# Reading an Interface Through Its Edits: A Minibinder Against a DUF2807 Domain Protein

The target is a DUF2807 domain-containing protein from Persicobacter.

Target sequence: MKKPAILTLLTTLLCLTFAFAQDKQTVEVGNFDEIHVGGAYEVYFTTGGECKVSMEGRSQDLERTNIYTKGNKLKVQMKSGTNNTKTIKVYIQAPKVSALHISGASKFYTKNSIKSENVEVHVSGASTGKIELEGSHVNLHASGASNLMLVGKASTAEVHASGASNIKAQDFICEHVNTHLSGASNLSIHAEKSIEGKCSGAGNVRYAGSPSRVIVNTSGAGSVKKIR

Starting binder, a minibinder and our first baseline: QYFDPQEIKAVWKKLTLEQQKEIVEELKSGELTKEKFADKLEEYGGDNPQVAAFAEAYKEEGPKFMFFDDPEELAQYLEEALNQ

Computed backbone of the complex, before any changes:
């Protein structure tokens, strides 16, 4: 009298194993040196080799993902008719990167150091970036409720932060830093020679290093503090 | 601020279906540009505080700091949502 229960268990087990099945798929793309990620993707980036993209997740979620190149830009997004998709992993390789734009609720992680002379990094929405970067001129933008963790070095860093965004870059060693904070944003960064700019609203700038030139104009409830 | 596709779609969805369709057609024809998109949103839905706030923010930075490069790319994305 237990045969119906055995069949039901086997059917349930088959459904569970199917629900957890993952696919891995290579995406045919052109060359790019800018990366734009929207939606809610978990992205892993590797510097080196040729431009390559792959993705990993449930087949239905991969089918709802649109990855393409337009000009020199790689774009990663959810198809517009899509609702209630589960997060997939996207693996991106490129020999160089000049711009990263991370938006929506996406997460972006470097697996090795980005090495480029000029790099622009934007985080917005509820996105997160954890980036290792060695550059000469680096532009950082954070807005919304975004989070950026940055390690590495630069000659100059220009930083714009607004909303309730956070930039944790005390291990990002810069010679010259220029900051523009507003809203309830937070910045920590390392400056070797100078830190200048503006901090307004309830913005909070904390700097490491021993720069000889410190000119950060504060207004409202803005604050600037040296970290020990 | 960077204008993500889902954020753009969410604001556009607050308009009437007829207004949604008109925007798509005007983007495809070239009558509506990325630079004028905020004015159109405000014209159709400016009484909605969320539409008005989005339009104000977009007017300042949106054409430069948004996911789509041109009106045709934006139109294709929005049209896909209409046809689902």

Every structure and every binding effect below, however plausible, is a computed prediction and not a measurement.

## Step 1: Y2→T

We examine predicted binding to the target for the Y2→T variant, and the result is parity with the baseline. The starting design stays in place.

Position 2 lies in the binder's N-terminal loop. In the baseline, Y2 hydrogen-bonds to the target's H36 and lies against its H101 and S103. The much smaller T2 gives all of that up and rests on the target's S124 and G125 instead. Nearby, the binder's D4 picks up contact with the target's G38 and G104, while the binder's Y77 loses its contact with the target's Q77. A reasonable inference is that the tyrosine's polar and aromatic contacts here are replaceable, since losing them carries no predicted cost.

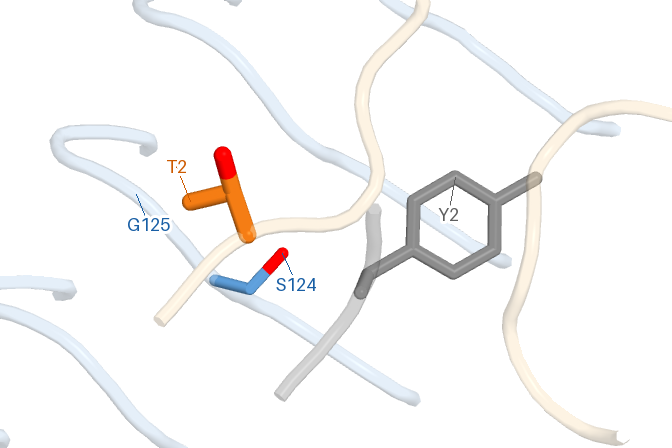
Close-up of Y2→T, with the old side chain in gray, the new one in orange and the target's S124 and G125 in blue. Only one of the repeated predictions is pictured each time, with dashes for its possible hydrogen bonds; the description keeps to bonds found in a majority of the models.

## Step 2: P5→K

Under P5→K, interaction with the target is predicted to be strongly disfavoured. The baseline does not change.

P5 sits at the start of helix 1 and only grazes the target's Q77. With K5, the modelling no longer settles on a dependable placement of the binder, so there are no new contacts to interpret. The edit replaces a compact, uncharged residue with a long, positively charged one. Perhaps that size or charge is poorly tolerated so close to the target's surface, but the light contact made by P5 does not by itself account for so large a predicted loss.

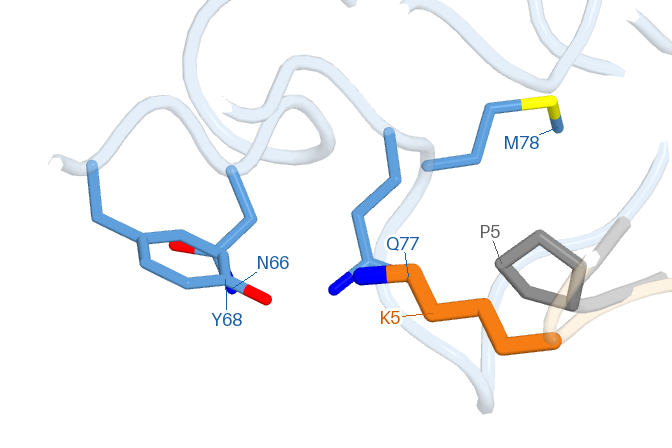
Close-up of P5→K, with the target's N66, Y68, Q77 and M78.

## Step 3: F67→I

The entry for F67→I lists its predicted effect on binding as unfavorable, and by a wide margin. The baseline is kept.

F67 belongs to the loop ahead of helix 5. Its ring lies against the target's H36, K75 and Q77, and its backbone hydrogen-bonds to K75. Once isoleucine takes its place, the model offers no trustworthy arrangement of the two proteins. Isoleucine is also hydrophobic, so greasiness alone does not seem to be enough. The likelier need is for a flat aromatic ring, which can spread over a histidine and the long side chains beside it.

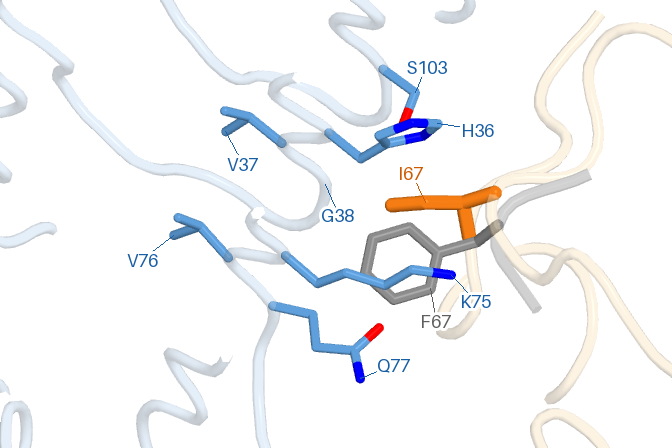
Close-up of F67→I, with the target's H36, V37, G38, K75, V76, Q77 and S103.

## Step 4: Y2→R and K34→L

The complex formed by the target and the binder bearing Y2→R and K34→L is predicted to be tighter than with the baseline. Both edits are carried forward, so this double variant becomes the new baseline.

At position 2, the tyrosine's contacts with the target's H36, H101 and S103 disappear, and R2 makes no lasting contact of its own in this model. Position 34, in helix 3, does not touch the target before or after the edit. The changes appear elsewhere: the binder's D4 now also rests on the target's G38, and its K9 gains a hydrogen bond to the backbone of T82. The binder's E80 drops its bond to the backbone of S80 but keeps one to that serine's side chain. Because the two edits arrive together, neither can be given the credit. Step 1 shows only that the tyrosine can be spared, not that arginine is what helps.

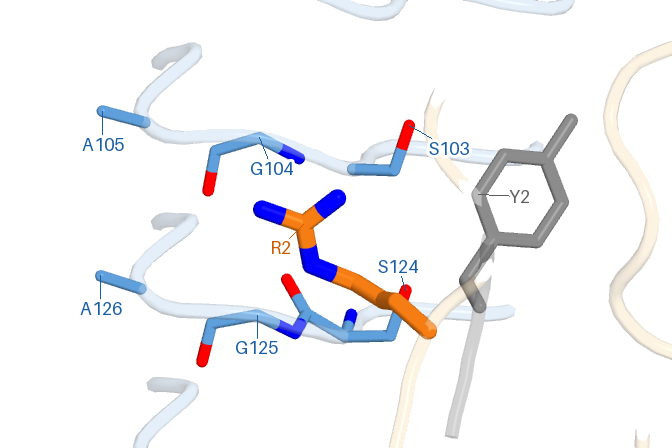
Close-up of Y2→R, with the target's S103, G104, A105, S124, G125 and A126.

## Step 5: E80→D

Given E80→D, the variant is expected to equal the baseline in binding the target. The edit is not kept.

E80 is in helix 5, where its side chain hydrogen-bonds to the target's S80. Aspartate has the same negative charge on a shorter side chain, and D80 scarcely reaches that serine. The binder's Y77 also loses contact with the target's Q77. On the other side of the ledger, the binder's F65 now meets the target's S143, and its F67 meets V37 and G38. Keeping the charge may be part of why losing the hydrogen bond does not show up as weaker predicted binding.

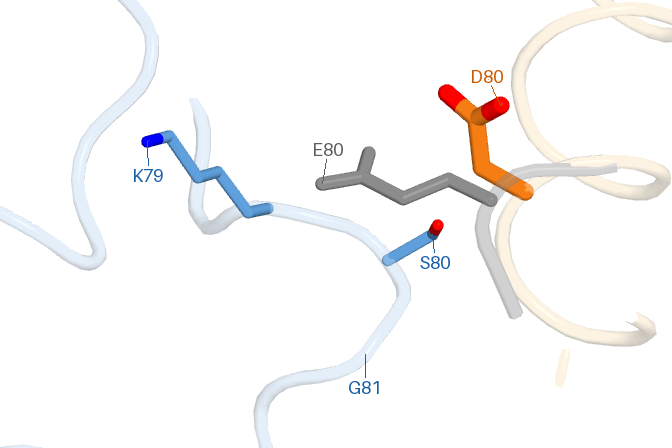
Close-up of E80→D, with the target's K79, S80 and G81.

## Step 6: Q1→H

We examine predicted binding for the Q1→H variant, and the result is a gain over the baseline. H1 is carried forward.

Position 1 is the very end of the N-terminal loop. Q1 brushes the target's G125, S143 and G144. H1 brushes H122, S124 and S143 just as lightly. The only other change is that the binder's E80 recovers its hydrogen bond to the backbone of the target's S80. These contacts are too slight to explain the gain. We can note only that histidine brings an aromatic, polar ring to a part of the target lined with histidines and serines.

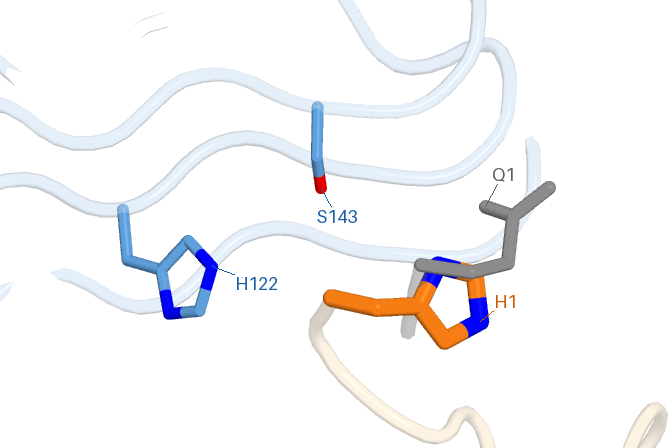
Close-up of Q1→H, with the target's H122 and S143.

## Step 7: E80→Q

Under E80→Q, interaction with the target is predicted to be disfavoured. The baseline keeps its glutamate.

This edit is a neat comparison with step 5. Glutamine is about the size of glutamate but carries no charge. In the model, Q80 makes the same hydrogen bonds as E80, to both the side chain and the backbone of the target's S80. The contacts look intact, yet predicted binding drops. The natural inference is that the negative charge matters here, perhaps because the target's positively charged K79 is close by. That also fits aspartate, which keeps the charge, holding level.

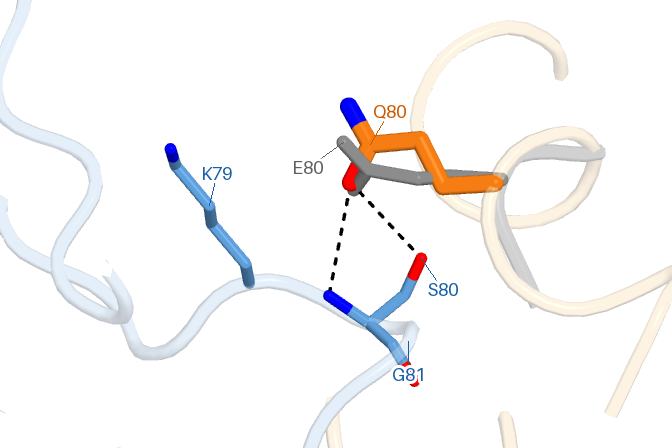
Close-up of E80→Q, with the target's K79, S80 and G81.

## Step 8: D4→L

The entry for D4→L lists its predicted effect on binding as unfavorable, again by a wide margin. The baseline stands.

D4, in the N-terminal loop, is one of the busiest residues in the interface. It rests on the target's G38, S103 and G104, and its side chain hydrogen-bonds to S103 and to the backbone of G39. With L4, the model finds no reliable placement on the target. Leucine's side chain is nonpolar and cannot hydrogen-bond, so it would leave those polar partners unsatisfied, which probably contributes to the loss.

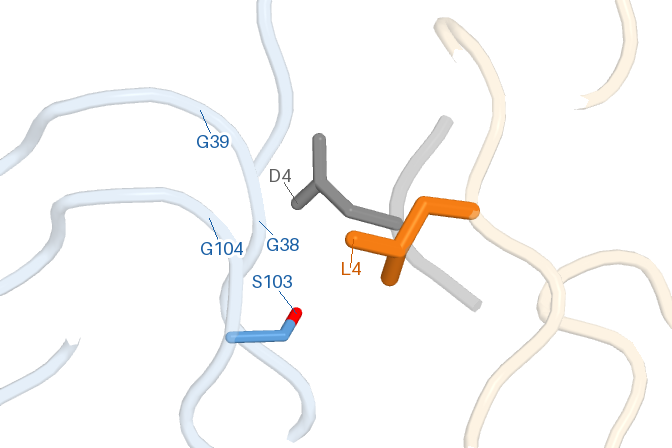
Close-up of D4→L, with the target's G38, G39, S103 and G104.

## Step 9: A55→V

The complex formed by the target and the binder bearing A55→V is predicted to be no different from the baseline. The edit is left behind.

Position 55 is in helix 4, away from the target, and neither alanine nor valine makes lasting contact. The edit adds a little hydrophobic bulk where the interface does not feel it, and no other contact changes.

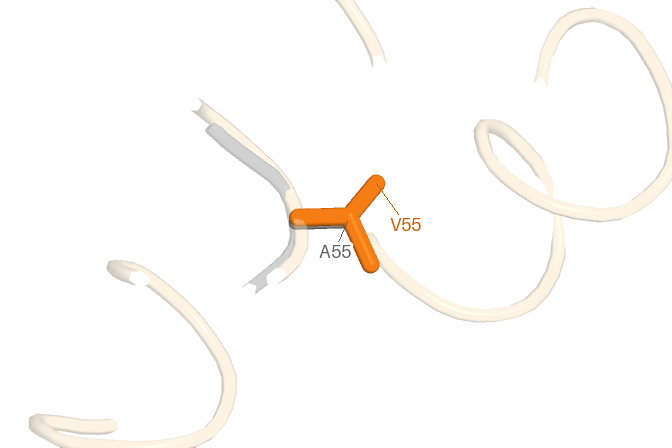
Close-up of A55→V, where no target residue is close enough to be drawn.

## Step 10: K9→Y and A81→G

Given K9→Y and A81→G, the variant is expected to surpass the baseline in binding the target. Both edits are carried forward.

K9, in helix 1, lies against the target's S80 and hydrogen-bonds to its backbone. Y9 gives up that bond but covers both S80 and G81. At the other site, in helix 5, A81 touches the target's S80 and also hydrogen-bonds to it through its own backbone. G81 of the binder keeps the backbone bond and loses the side-chain contact. Meanwhile, the binder's E80 exchanges its bonds to S80 for one to the target's N66, and its Q6 leaves M78. The broad aromatic ring of Y9 may suit this small-residue surface, but the two edits were never separated, so the gain belongs to the pair.

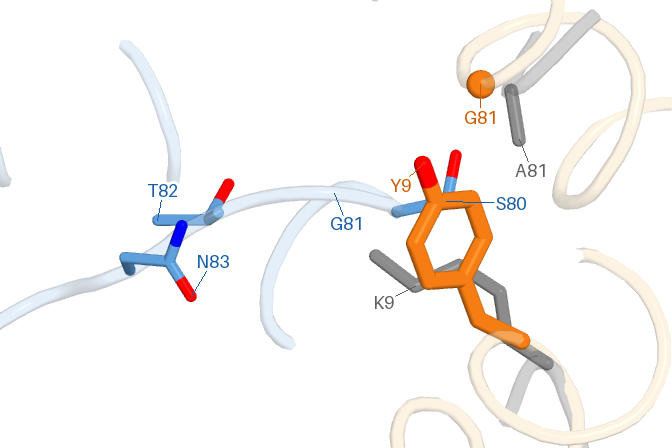
Close-up of K9→Y and A81→G, with the target's S80, G81, T82 and N83.

## Step 11: Y44→F

We examine predicted binding for the Y44→F variant, and the result is parity with the baseline, which is retained.

Position 44, in helix 3, has no lasting contact with the target in either form. The edit removes a single hydroxyl group and leaves the ring in place. With no target partner for that hydroxyl, an unchanged prediction is easy to accept.

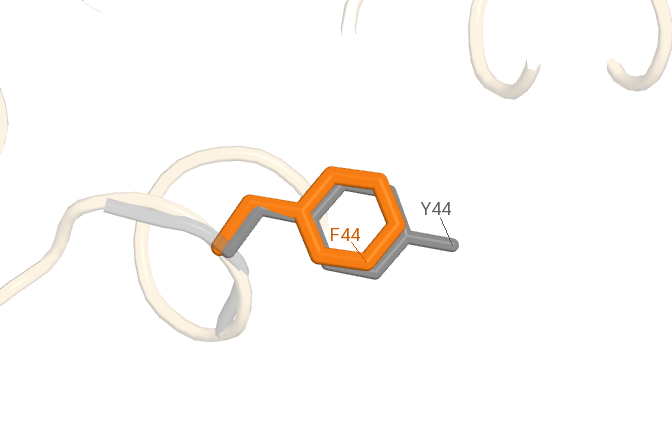
Close-up of Y44→F, where no target residue is close enough to be drawn.

## Step 12: Q19→N

Under Q19→N, interaction with the target is predicted to be disfavoured. Q19 remains in the baseline.

Position 19 is in helix 2 and, like position 44, stays clear of the target. Asparagine has the same amide group on a shorter side chain, and it touches the target no more than glutamine does. The one recorded difference is remote: the binder's F67 loses contact with the target's V37. That is thin evidence, and the contacts do not really explain the loss. The lesson is that distance from the interface does not guarantee a neutral edit.

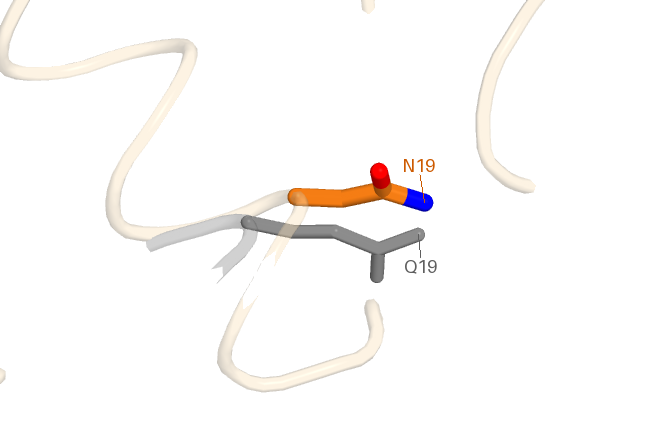
Close-up of Q19→N, where no target residue is close enough to be drawn.

## Step 13: Y77→V and E80→Y

The entry for Y77→V and E80→Y lists their combined predicted effect on binding as unfavorable, by a wide margin. Neither is kept.

Both positions are in helix 5. Y77 lies against the target's Q77, K79 and S80, with a backbone hydrogen bond to S80, while E80 hydrogen-bonds to N66. In the double variant, the model cannot place the binder with any assurance. Valine removes an aromatic ring, and tyrosine removes a negative charge. Either could hurt, and this step cannot tell us how the damage is shared.

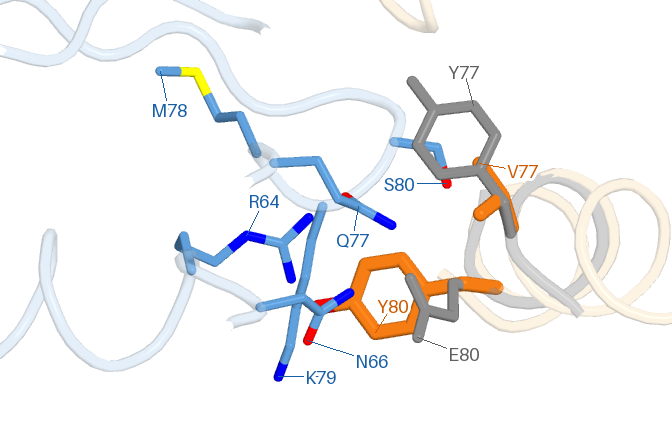
Close-up of Y77→V and E80→Y, with the target's R64, N66, Q77, M78, K79 and S80.

## Step 14: F68→W

The complex formed by the target and the binder bearing F68→W is predicted to be tighter than with the baseline. W68 is carried forward.

Position 68 is next to F67 in the same loop. Both the phenylalanine and the larger tryptophan only skim the target's Y68, K75 and Q77. The visible gains are at the other end of the binder, where H1 now rests on the target's H36, hydrogen-bonds to it, and makes a backbone hydrogen bond to H101. Against that, F67 loses V37 and E80 loses N66. The contacts do not show how an edit at position 68 would settle H1, so the link remains open.

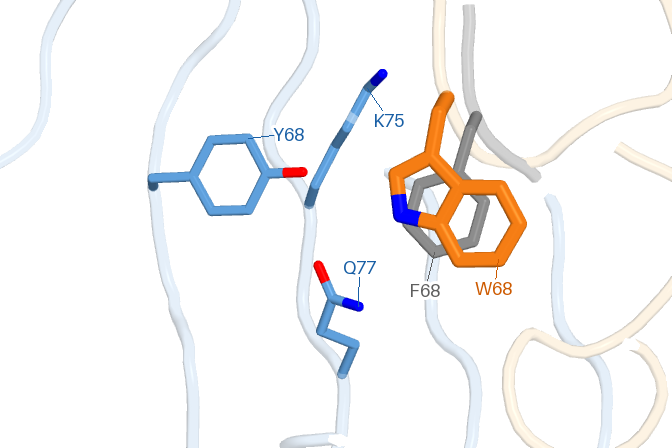
Close-up of F68→W, with the target's Y68, K75 and Q77.

## Step 15: D4→N

Given D4→N, the variant is expected to fall far short of the baseline in binding the target. D4 stays.

By now D4 hydrogen-bonds to the target's S103 and to the backbones of G39 and G104, and rests on G38, S103 and G104. Asparagine is almost the same size and still polar, yet N4 holds none of these contacts. H1 also loses its new hold on the target's H36 and H101. Small gains, P5 on Q77 and E80 to N66, do not make up for this. Set beside step 8, the result suggests that polarity is not enough at position 4 and that the negative charge itself matters.

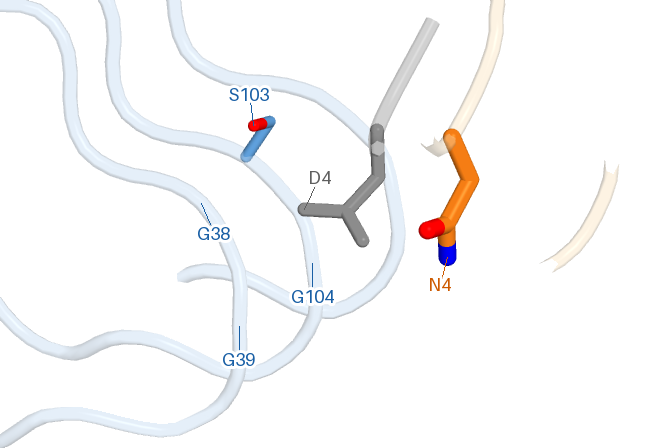
Close-up of D4→N, with the target's G38, G39, S103 and G104.

## Step 16: D69→I

We examine predicted binding for the D69→I variant, and the result is a loss relative to the baseline, a large one. D69 is retained.

D69, in the loop before helix 5, forms salt bridges with the target's K73 and K75 and lies against K70. With I69, no dependable pose emerges. The inference is straightforward: an uncharged, hydrophobic side chain cannot pair with a cluster of lysines.

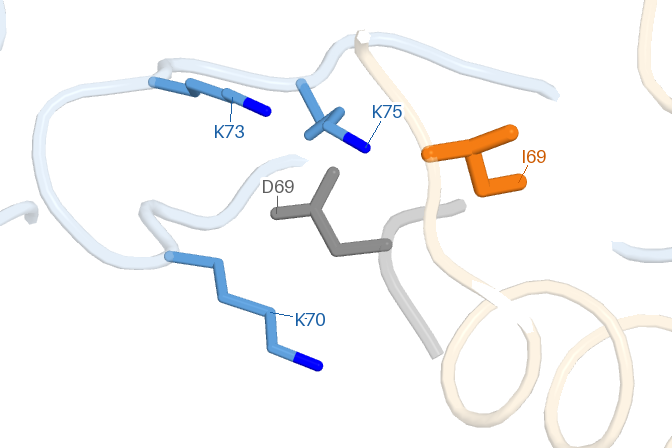
Close-up of D69→I, with the target's K70, K73 and K75.

## Step 17: F65→A

Under F65→A, interaction with the target is predicted to be favoured. A65 is carried forward.

Position 65 is in the loop leading to F67. F65 touched the target's H122 in the starting design, but it has no lasting contact in the current baseline, and neither does A65. Trimming this large hydrophobic side chain therefore gives up nothing visible at the interface. Why it should help is not something the contacts reveal.

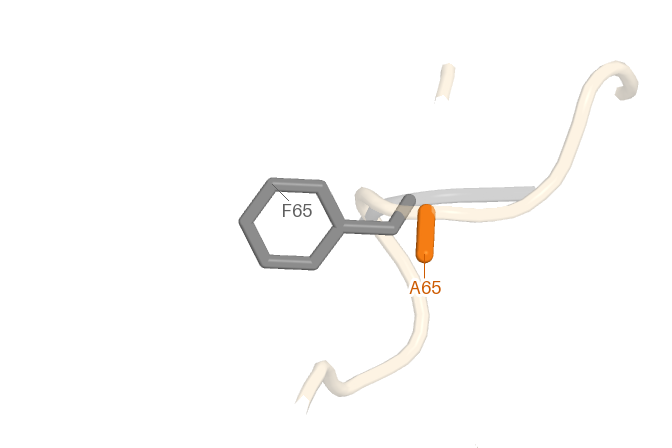
Close-up of F65→A, where no target residue is close enough to be drawn.

## The overall best design

The F65→A variant is the overall best, and it is predicted to bind far better than the starting design. It carries Q1→H, Y2→R, K9→Y, K34→L, F65→A, F68→W and A81→G.

Best design: HRFDPQEIYAVWKKLTLEQQKEIVEELKSGELTLEKFADKLEEYGGDNPQVAAFAEAYKEEGPKAMFWDDPEELAQYLEEGLNQ

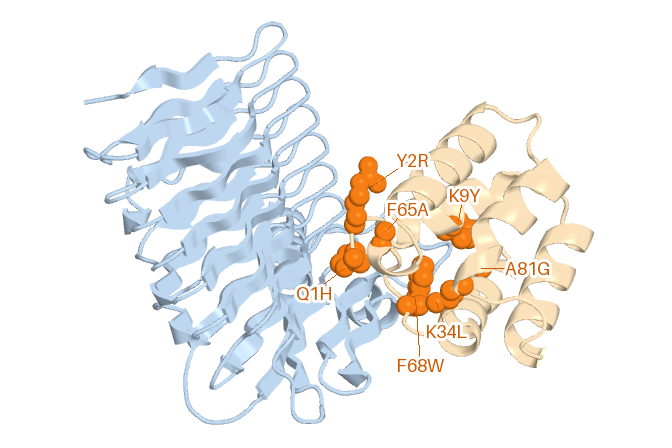
The whole final complex, with the target in pale blue, the binder in pale orange and the side chains that differ from the start as orange spheres.

## What this target wants from a binder

The predictions favor negative charge above all. The target presents K70, K73 and K75, and the binder answers with D69, D70 and E73. Only D69 was tested, and isoleucine there is predicted to be very costly. D4 faces the target's glycines and S103, and neither leucine nor asparagine replaces it. At position 80, glutamate and aspartate come out level while uncharged glutamine is worse. In the final model, E80 forms a salt bridge with the target's R64.

Next come aromatic rings. F67 lies over the target's H36, K75 and Q77, and isoleucine is a poor substitute. Y77 sits by Q77 and S80 and is best left alone, although its one edit came paired with another. Y9 covers S80 and G81, and its benefit is shared with A81→G.

The N-terminal end is more adjustable. Histidine is favored at position 1, where it finally reaches the target's H36, H101 and S103. Position 2 accepts threonine without penalty, and its arginine arrived alongside K34→L.

What should be avoided is removing a carboxylate that faces the target, swapping F67 for an aliphatic residue, or placing lysine at position 5. Away from the interface, A55→V and Y44→F change nothing, but Q19→N is a reminder to test even distant edits.